# Shaping a minibinder against PilI

The target is the twitching motility protein PilI from Phormidesmis, possibly just one domain of it: MGEAYLKFQLASRVPAVFAAKSVEEATILPTSQVTAIPNMPPCMLGLVNRRNRVIWMAHLVRLLGMPVPDRPTQQYSMVIVKAGSSLGLMVDSIDGIIHLGADDLQPPPPQVNPILVPYLRGCATQDNQILLVLDAEAILQSSVFQS

The starting binder has 94 residues: MSKKMEKIKDVLEKYNNPEKLINPKAFARSIAEIYGVDKKTGDKILKEAKKYYKGPDADKEIITIIVLVLEEGGKVDKSVFRKYKFKPYYKKKR

The two are predicted to dock like this:
């Protein structure tokens, strides 16, 4: 039994994980709970109140530079990550906890889109699927937040 | 996160939350300060925004439009209020 990771779908049939220690919360919330703030980086959905805190929420697929699917109309699946500060990340769906050992992490294979590489700790394999092992610190430090 | 993003978040935490304007005058003045605009202009933006946004989601719309007006230079102008996609409720109505 290796370390715990939160598994989710980044987009349809695109599984990804964050190390569970980087995840503050994974939840579903009504889209109406997010307050849009104009003229922020394009990936920003707005601000949300969670447990008496206000956090920024971003569209993870858009942050990563991937093709953007249709936006949800009623509810978001959100993963809140922390590396210093906190950031809410909209994802397609939340799967649950899995365990990966250190030997399960491999460099990204050639079929992984190179635009993702700055945001990856590596990749793993589960049930013959490539899992994107995302780096929460790299995401929080992304240049897409600079203006 | 940019410094501006953090300051906006901190003001919402201190005076309001992102869904409800508990202290709208303090919020408007604090956001104006972030943009280097005087407090009196913040008051004018708030007063004008309240004319356009009413109903159950009014507070969220007012938060959004105050930031938009300040991003556009702080001018209290109907054209800026109409530019915002979430829409003005200026013809409301009823």
């Amino acid at each position: 039994m290796g370390e715990a990771y939160l598994k989710f779908q980044l987009a349809s049939r695109v599984p990804a994980v964050f190390a569970a220690k980087s995840v503050e919360e994974a939840t579903i919330l009504p889209t109406s709970q997010v307050t849009a703030i104009p003229n922020m980086p394009p990936c920003m959905l707005g601000l949300v109140n969670r447990r008496n805190r206000v956090i920024w929420m971003a569209h993870l697929v858009r942050l990563l530079g991937m093709p953007v699917p249709d936006r949800p109309t009623q509810q978001y699946s959100m993963v809140i990550v922390k590396a210093g500060s906190s950031l809410g990340l909209m994802v397609d769906s939340i799967d649950g906890i899995i365990h990966l050992g250190a030997d399960d992490l491999q460099p990204p294979p050639p079929q992984v889109n190179p635009i993702l590489v700055p945001y990856l700790r590596g990749c793993a394999t589960q049930d013959n699927q490539i899992l994107l092992v995302l780096d929460a610190e790299a995401i929080l430090q992304s240049s897409v937040f600079q203006s | 996160m940019s410094k501006k993003m953090e300051k906006i978040k901190d003001v919402l935490e201190k005076y309001n939350n992102p869904e409800k304007l508990i202290n709208p005058k303090a919020f408007a003045r604090s956001i104006a300060e972030i943009y280097g605009v005087d407090k009196k202009t913040g008051d004018k933006i708030l007063k004008e925004a309240k004319k356009y946004y009413k109903g159950p989601d009014a507070d969220k719309e007012i938060i959004t439009i105050i930031v938009l007006v300040l991003e556009e230079g702080g001018k209290v102008d109907k054209s800026v209020f109409r530019k915002y996609k979430f829409k003005p409720y200026y013809k409301k109505k009823r």

The binder's first helix lies across target strands bearing Leu47, Val54 and Trp56. Its fourth follows the target's mostly looped stretch from Ser32 to Asn39. Every structure and binding effect here comes from computation, not experiment.

Each round alters the parent sequence, the best design so far. Replaced residues are always the binder's, and the partners they touch are the target's.

## Along the two contact helices

Round 1 puts glycine in place of Ser30 (off the interface), valine in place of Ile63 (touching Thr35) and aspartate in place of Leu68 (touching Pro38). Is binding lower or higher?

Prediction: Lower. Asp68 still meets Pro38, but Val63 only grazes Thr35 and Ile37. Smaller side chains may cover this loop less well.

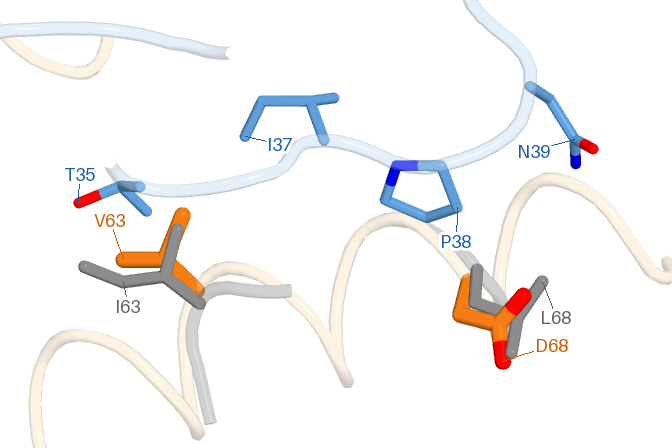
Valine in place of Ile63 and aspartate in place of Leu68 near Thr35 and Pro38, with old side chains gray, new ones orange and target residues blue. These views use one predicted model apiece and draw its polar contacts as dashes; a bond that most other predictions lack is treated as absent in the text.

Round 2 tries alanine in place of Glu13, which hydrogen-bonds to Val54's backbone, and methionine in place of Pro18, which touches Leu47 through Asn49 and Val54. Does the binder attach better?

Prediction: No, less well. Ala13 cannot make that bond and Met18 merely brushes Asn49; either loss could matter.

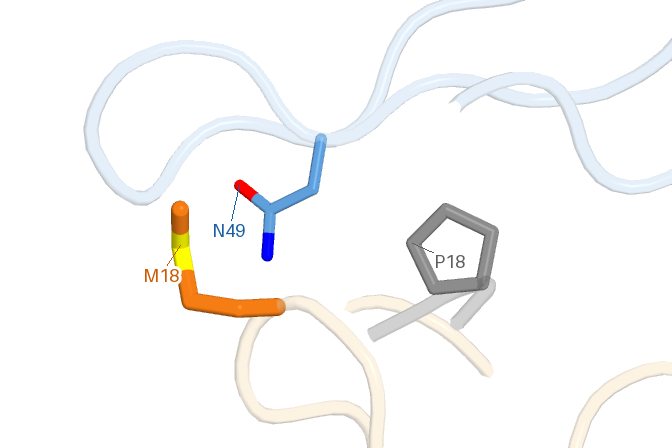
Methionine in place of Pro18 near Asn49, with the old binder laid onto the new pose.

Round 3 brings glutamine in place of Met5, which nestles among Met40, Pro41, Met44 and Trp56. It adds isoleucine in place of Leu12 (on Leu47), tryptophan in place of Glu19 (on Gln33) and asparagine in place of Glu72 (grazing Asn39). What happens to binding?

Prediction: It becomes much weaker, with no reliable placement. A polar amide in that greasy patch is one suspect.

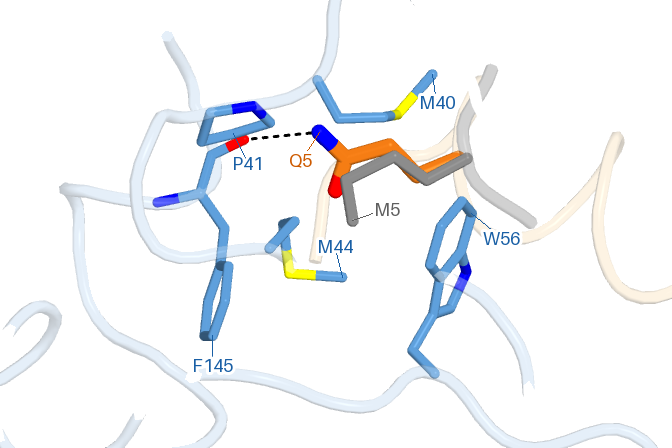
Glutamine in place of Met5 beside Met40, Pro41, Met44 and Trp56.

Round 4 puts tyrosine in place of both Lys60, which bonds to the Ser32 and Val34 backbone, and Glu71, which touches Asn39. Is this a worse binder?

Prediction: Yes, far worse, and its position is uncertain. Bulky rings may suit these polar spots poorly.

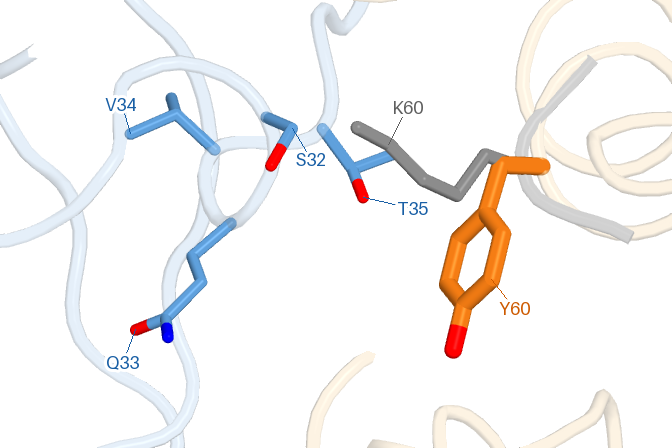
Tyrosine in place of Lys60 near Ser32 through Thr35, laid onto the earlier pose.

Round 5 tries glutamine in place of Glu19 (on Gln33) and phenylalanine in place of Ile63 (on Thr35). Does binding fall or rise?

Prediction: It falls. Gln19 makes no lasting contact and Phe63 meets Val54 instead, perhaps leaving Thr35 less well covered.

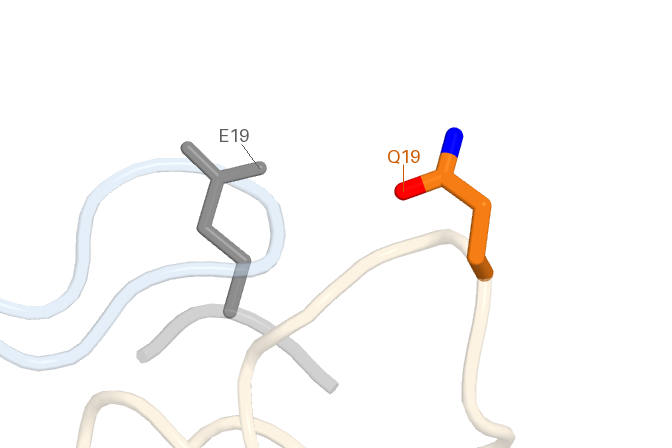
Glutamine in place of Glu19, with the old binder laid onto the new pose and no target residue close enough to draw.

## Between the target's strands and Thr35

Round 6 puts tyrosine in place of Leu12, which touches Leu47, and glutamate in place of the binder's Lys44, off the interface. Is attachment better?

Prediction: Yes, and this becomes the parent sequence. Tyr12 rests against Leu47 and Val54 while hydrogen-bonding to Thr35. Bridging the strands and the loop probably explains the gain, though Glu44 is not tested alone.

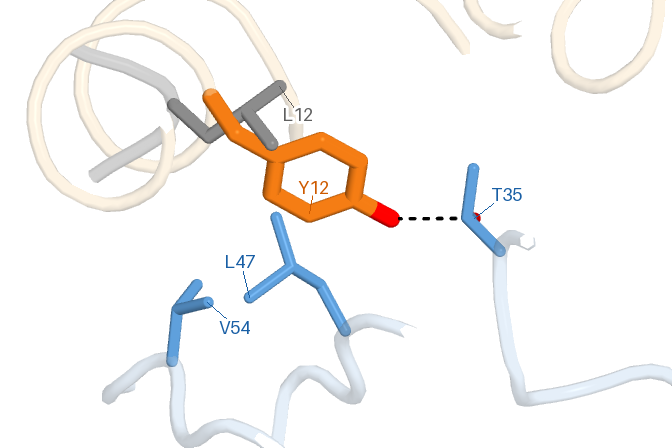
Tyrosine in place of Leu12 among Thr35, Leu47 and Val54.

Round 7 tries glutamine in place of Lys9, which lies over Leu47, Val54 and Trp56. Away from the target, it adds glycine in place of Ser30 and Tyr89, and histidine in place of Phe86. What is the effect?

Prediction: Binding weakens. Gln9 bonds to Val54's backbone but leaves Leu47, and the binder shifts. The glycines might also loosen its fold.

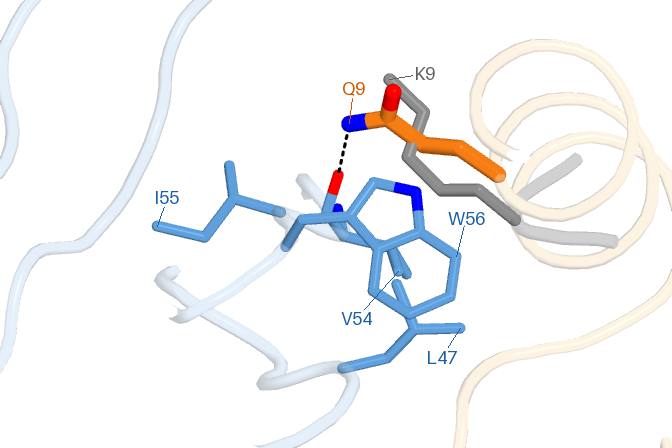
Glutamine in place of Lys9 beside Leu47, Val54 and Trp56.

Round 8 brings methionine in place of the bridging Tyr12, phenylalanine in place of Pro18 (now on Asn49) and isoleucine in place of Tyr90 (off the interface). Does it bind worse?

Prediction: Yes, much worse. Phe18 reaches more of the strands, but Met12 keeps only Leu47, so the lost bridge is a likely cause.

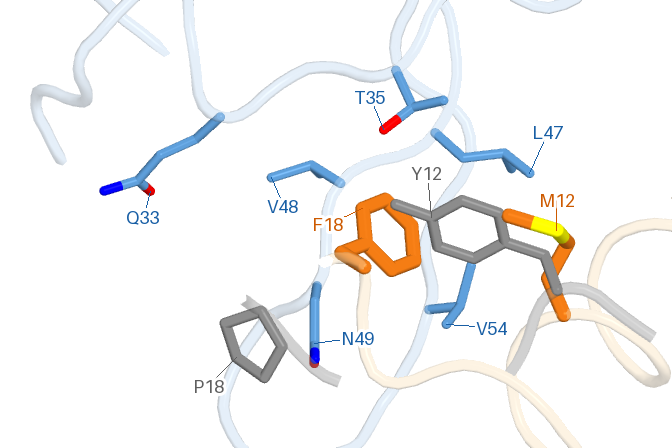
Methionine in place of Tyr12 and phenylalanine in place of Pro18 near Thr35, Leu47, Asn49 and Val54.

Round 9 puts phenylalanine in place of the binder's Tyr35 (grazing Met40) and lysine in place of Ile63 (on the target's Thr35). Is binding lower or higher?

Prediction: Much lower. Neither newcomer holds a contact, and the binder's Tyr12 loses Thr35 and Val54. A charge at 63 may disturb the bridge.

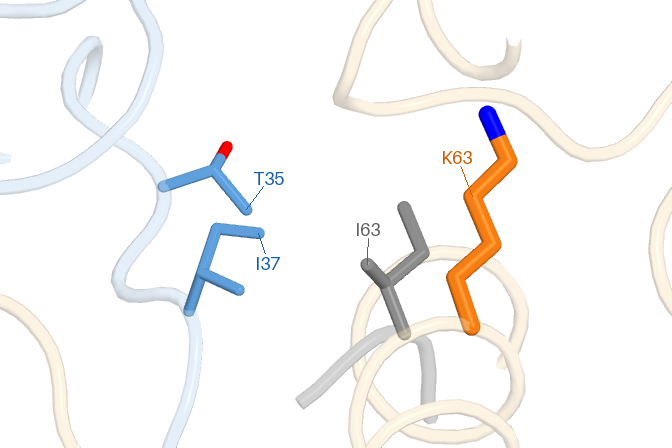
Lysine in place of Ile63 near Thr35 and Ile37.

Round 10 tries phenylalanine in place of Lys4 (no lasting contact), tryptophan in place of the bridging Tyr12, leucine in place of Asn16 (grazing Asn49) and isoleucine in place of Glu71 (now bonded to Asn39). Does it attach better?

Prediction: No, far less well. Phe4 gains Met40 and Trp12 gains Ile37, but the binder shifts and the bonds to Thr35 and Asn39 vanish. Extra hydrophobic contact apparently cannot compensate.

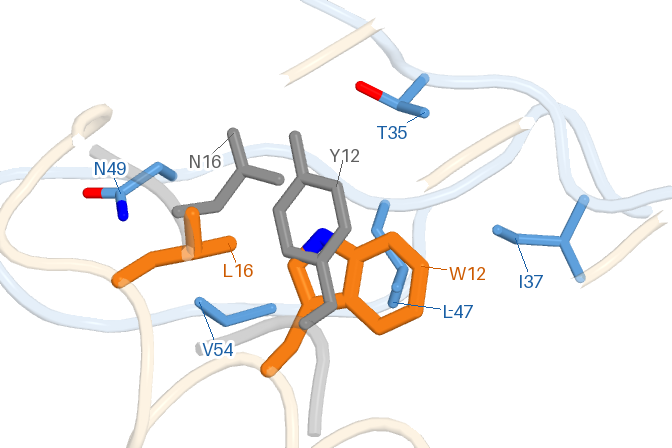
Tryptophan in place of Tyr12 and leucine in place of Asn16 near Thr35, Ile37, Leu47 and Asn49.

## From Ser32 to the Trp56 patch

Round 11 puts valine in place of Ile63 (on Thr35) and glutamate in place of Leu68 (on Pro38). How does binding respond?

Prediction: It strengthens, and both replacements join the parent sequence. The old contacts persist, and Glu68 adds a hydrogen bond to Asn39. Glutamate may reach where round 1's shorter aspartate does not, although other residues also differ.

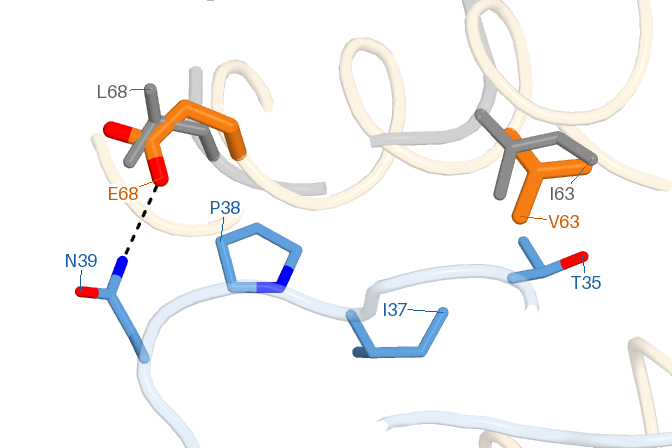
Glutamate in place of Leu68 and valine in place of Ile63 near Thr35, Pro38 and Asn39.

Round 12 brings proline in place of Met5 (in the Trp56 patch), aspartate in place of Glu13 (bonded to Val54), and glutamate in place of both Lys60 (along Ser32 through Thr35) and Tyr84 (grazing Pro38). Is the binder worse?

Prediction: Yes, far worse, with no dependable binding arrangement. Proline can disrupt a helix, and glutamate cannot donate hydrogen bonds to backbone carbonyls as lysine can; either might contribute.

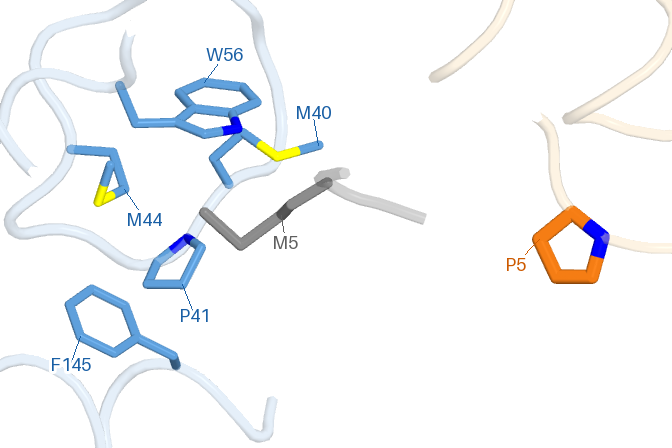
Proline in place of Met5 near Met40, Met44 and Trp56, laid onto the earlier pose.

Round 13 tries threonine in place of Asn17 (grazing Asn49) and arginine in place of Lys60 (along Ser32 through Thr35). Off the interface, it adds lysine in place of Glu33 and asparagine in place of Asp57. Does binding drop or climb?

Prediction: It climbs, and all four enter the parent sequence. Arg60 touches Gln33 and Thr35, while Asn57 brushes Ser32. These contacts do not explain the gain.

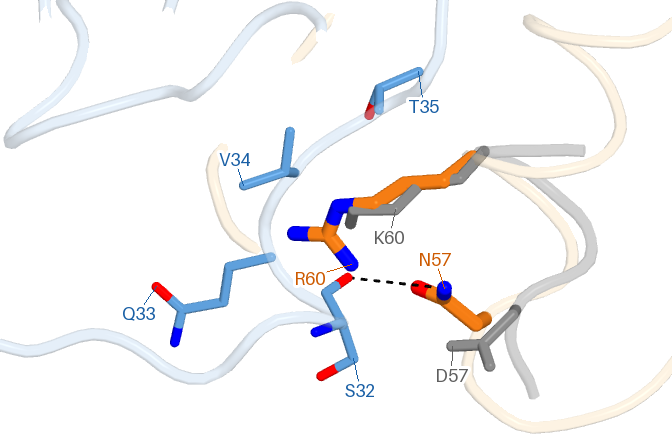
Arginine in place of Lys60 and asparagine in place of Asp57 near Ser32 through Thr35.

Round 14 puts tyrosine in place of Met1 (on Trp56, Leu87 and Phe145), tryptophan in place of Lys9 (across the strands), leucine in place of Arg60 (on Gln33 and Thr35) and histidine in place of Glu71 (bonded to Asn39). Does attachment improve?

Prediction: No, it is far poorer, and the binder cannot be placed with confidence. With so many contact points altered, no single cause stands out.

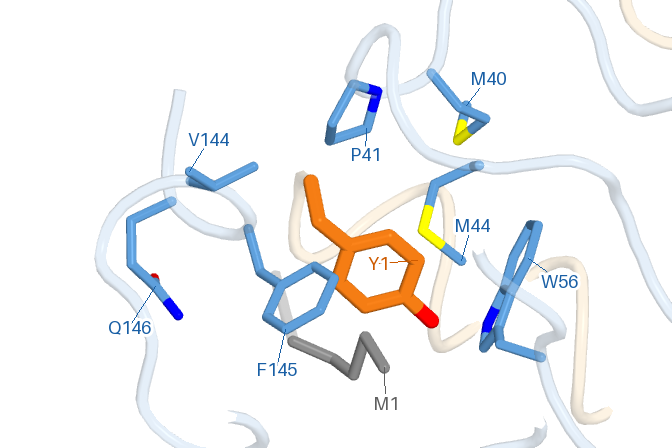
Tyrosine in place of Met1 near Trp56 and Phe145, laid onto the earlier pose.

## Around Val54 and Asn49

Round 15 tries aspartate in place of both Glu13 (bonded to Val54) and Glu68 (on Pro38), plus proline in place of Arg60 (on Gln33 and Thr35). What follows for binding?

Prediction: It weakens. Asp13 loses the backbone bond and Pro60 loses Gln33, suggesting that reach matters.

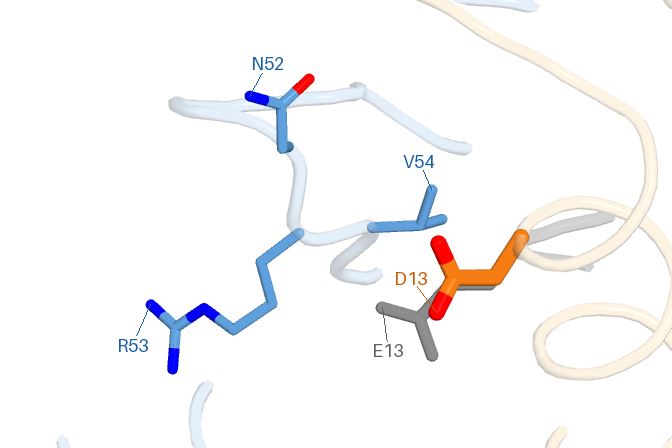
Aspartate in place of Glu13 beside Asn52, Arg53 and Val54.

Round 16 puts alanine in place of Asn16, now bonded to Asn49, and leucine in place of the binder's Lys87, off the interface. Is binding worse?

Prediction: No, about the same, so the parent sequence stays. Ala16 only skims Asn49, suggesting that bond is dispensable.

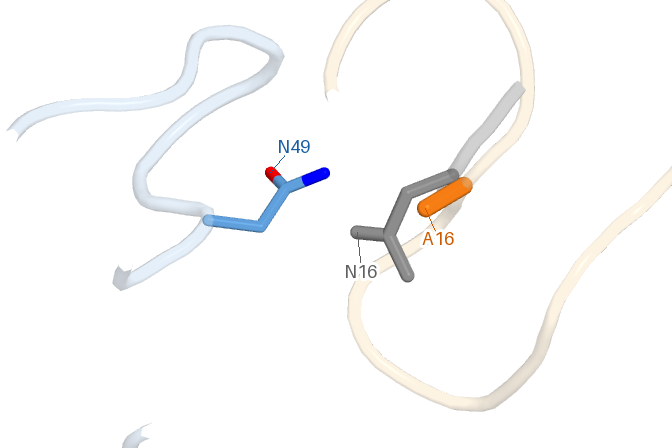
Alanine in place of Asn16 near Asn49.

Round 17 combines alanine in place of Asn16 (bonded to Asn49), aspartate in place of Thr17 (grazing Asn49 and Asn52) and phenylalanine in place of the binder's Tyr35 (no lasting contact). Is binding lower or higher?

Prediction: Higher, and all three are kept. Asp17 takes over bonding to Asn49 and touches Val54, while the binder's Lys4 gains a bond to Asn39's backbone. Asp17 is a plausible contributor, but it is not tested alone.

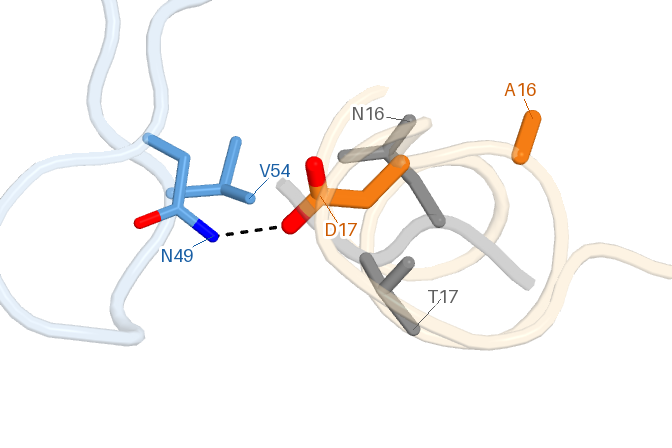
Aspartate in place of Thr17 and alanine in place of Asn16 near Asn49 and Val54, with the old binder laid onto the new pose.

## What PilI wants from a binder

The best design carries rounds 6, 11, 13 and 17. It is confidently modelled and predicted to bind far better than the start: MSKKMEKIKDVYEKYADPEKLINPKAFARSIAKIFGVDKKTGDEILKEAKKYYKGPNADREIVTIIVEVLEEGGKVDKSVFRKYKFKPYYKKKR

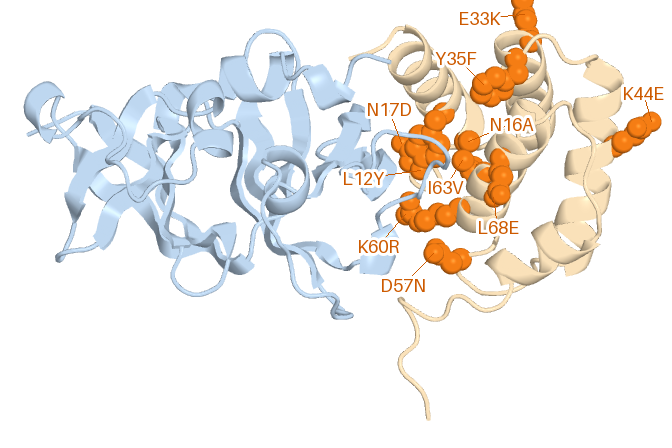
The final complex, with the target pale blue, the binder pale orange and side chains that differ from the start as orange spheres.

Since replacements always come in groups, individual preferences are inferences. Around the target's Trp56, the predictions favor flexible, greasy methionines at binder positions 1 and 5, with Lys9 lying across the strands. They favor tyrosine at 12, whose ring covers Leu47 and Val54 while its hydroxyl can bond to Thr35. Beside it, Glu13 reaches Val54's backbone and Asp17 pairs with Asn49.

On the fourth helix, they favor a long, positively charged donor at 60 for Ser32 through Thr35, and a compact hydrophobic residue at 63. Thr64 and Val67 cover Pro38, and glutamates suit 68 and 71, beside Pro38 and Asn39.

They disfavor glutamine or proline at 5, shortening 13 or 68 to aspartate, lysine or phenylalanine at 63, and giving up the hydrogen-bonding chemistry of Tyr12, Arg60 or Glu71.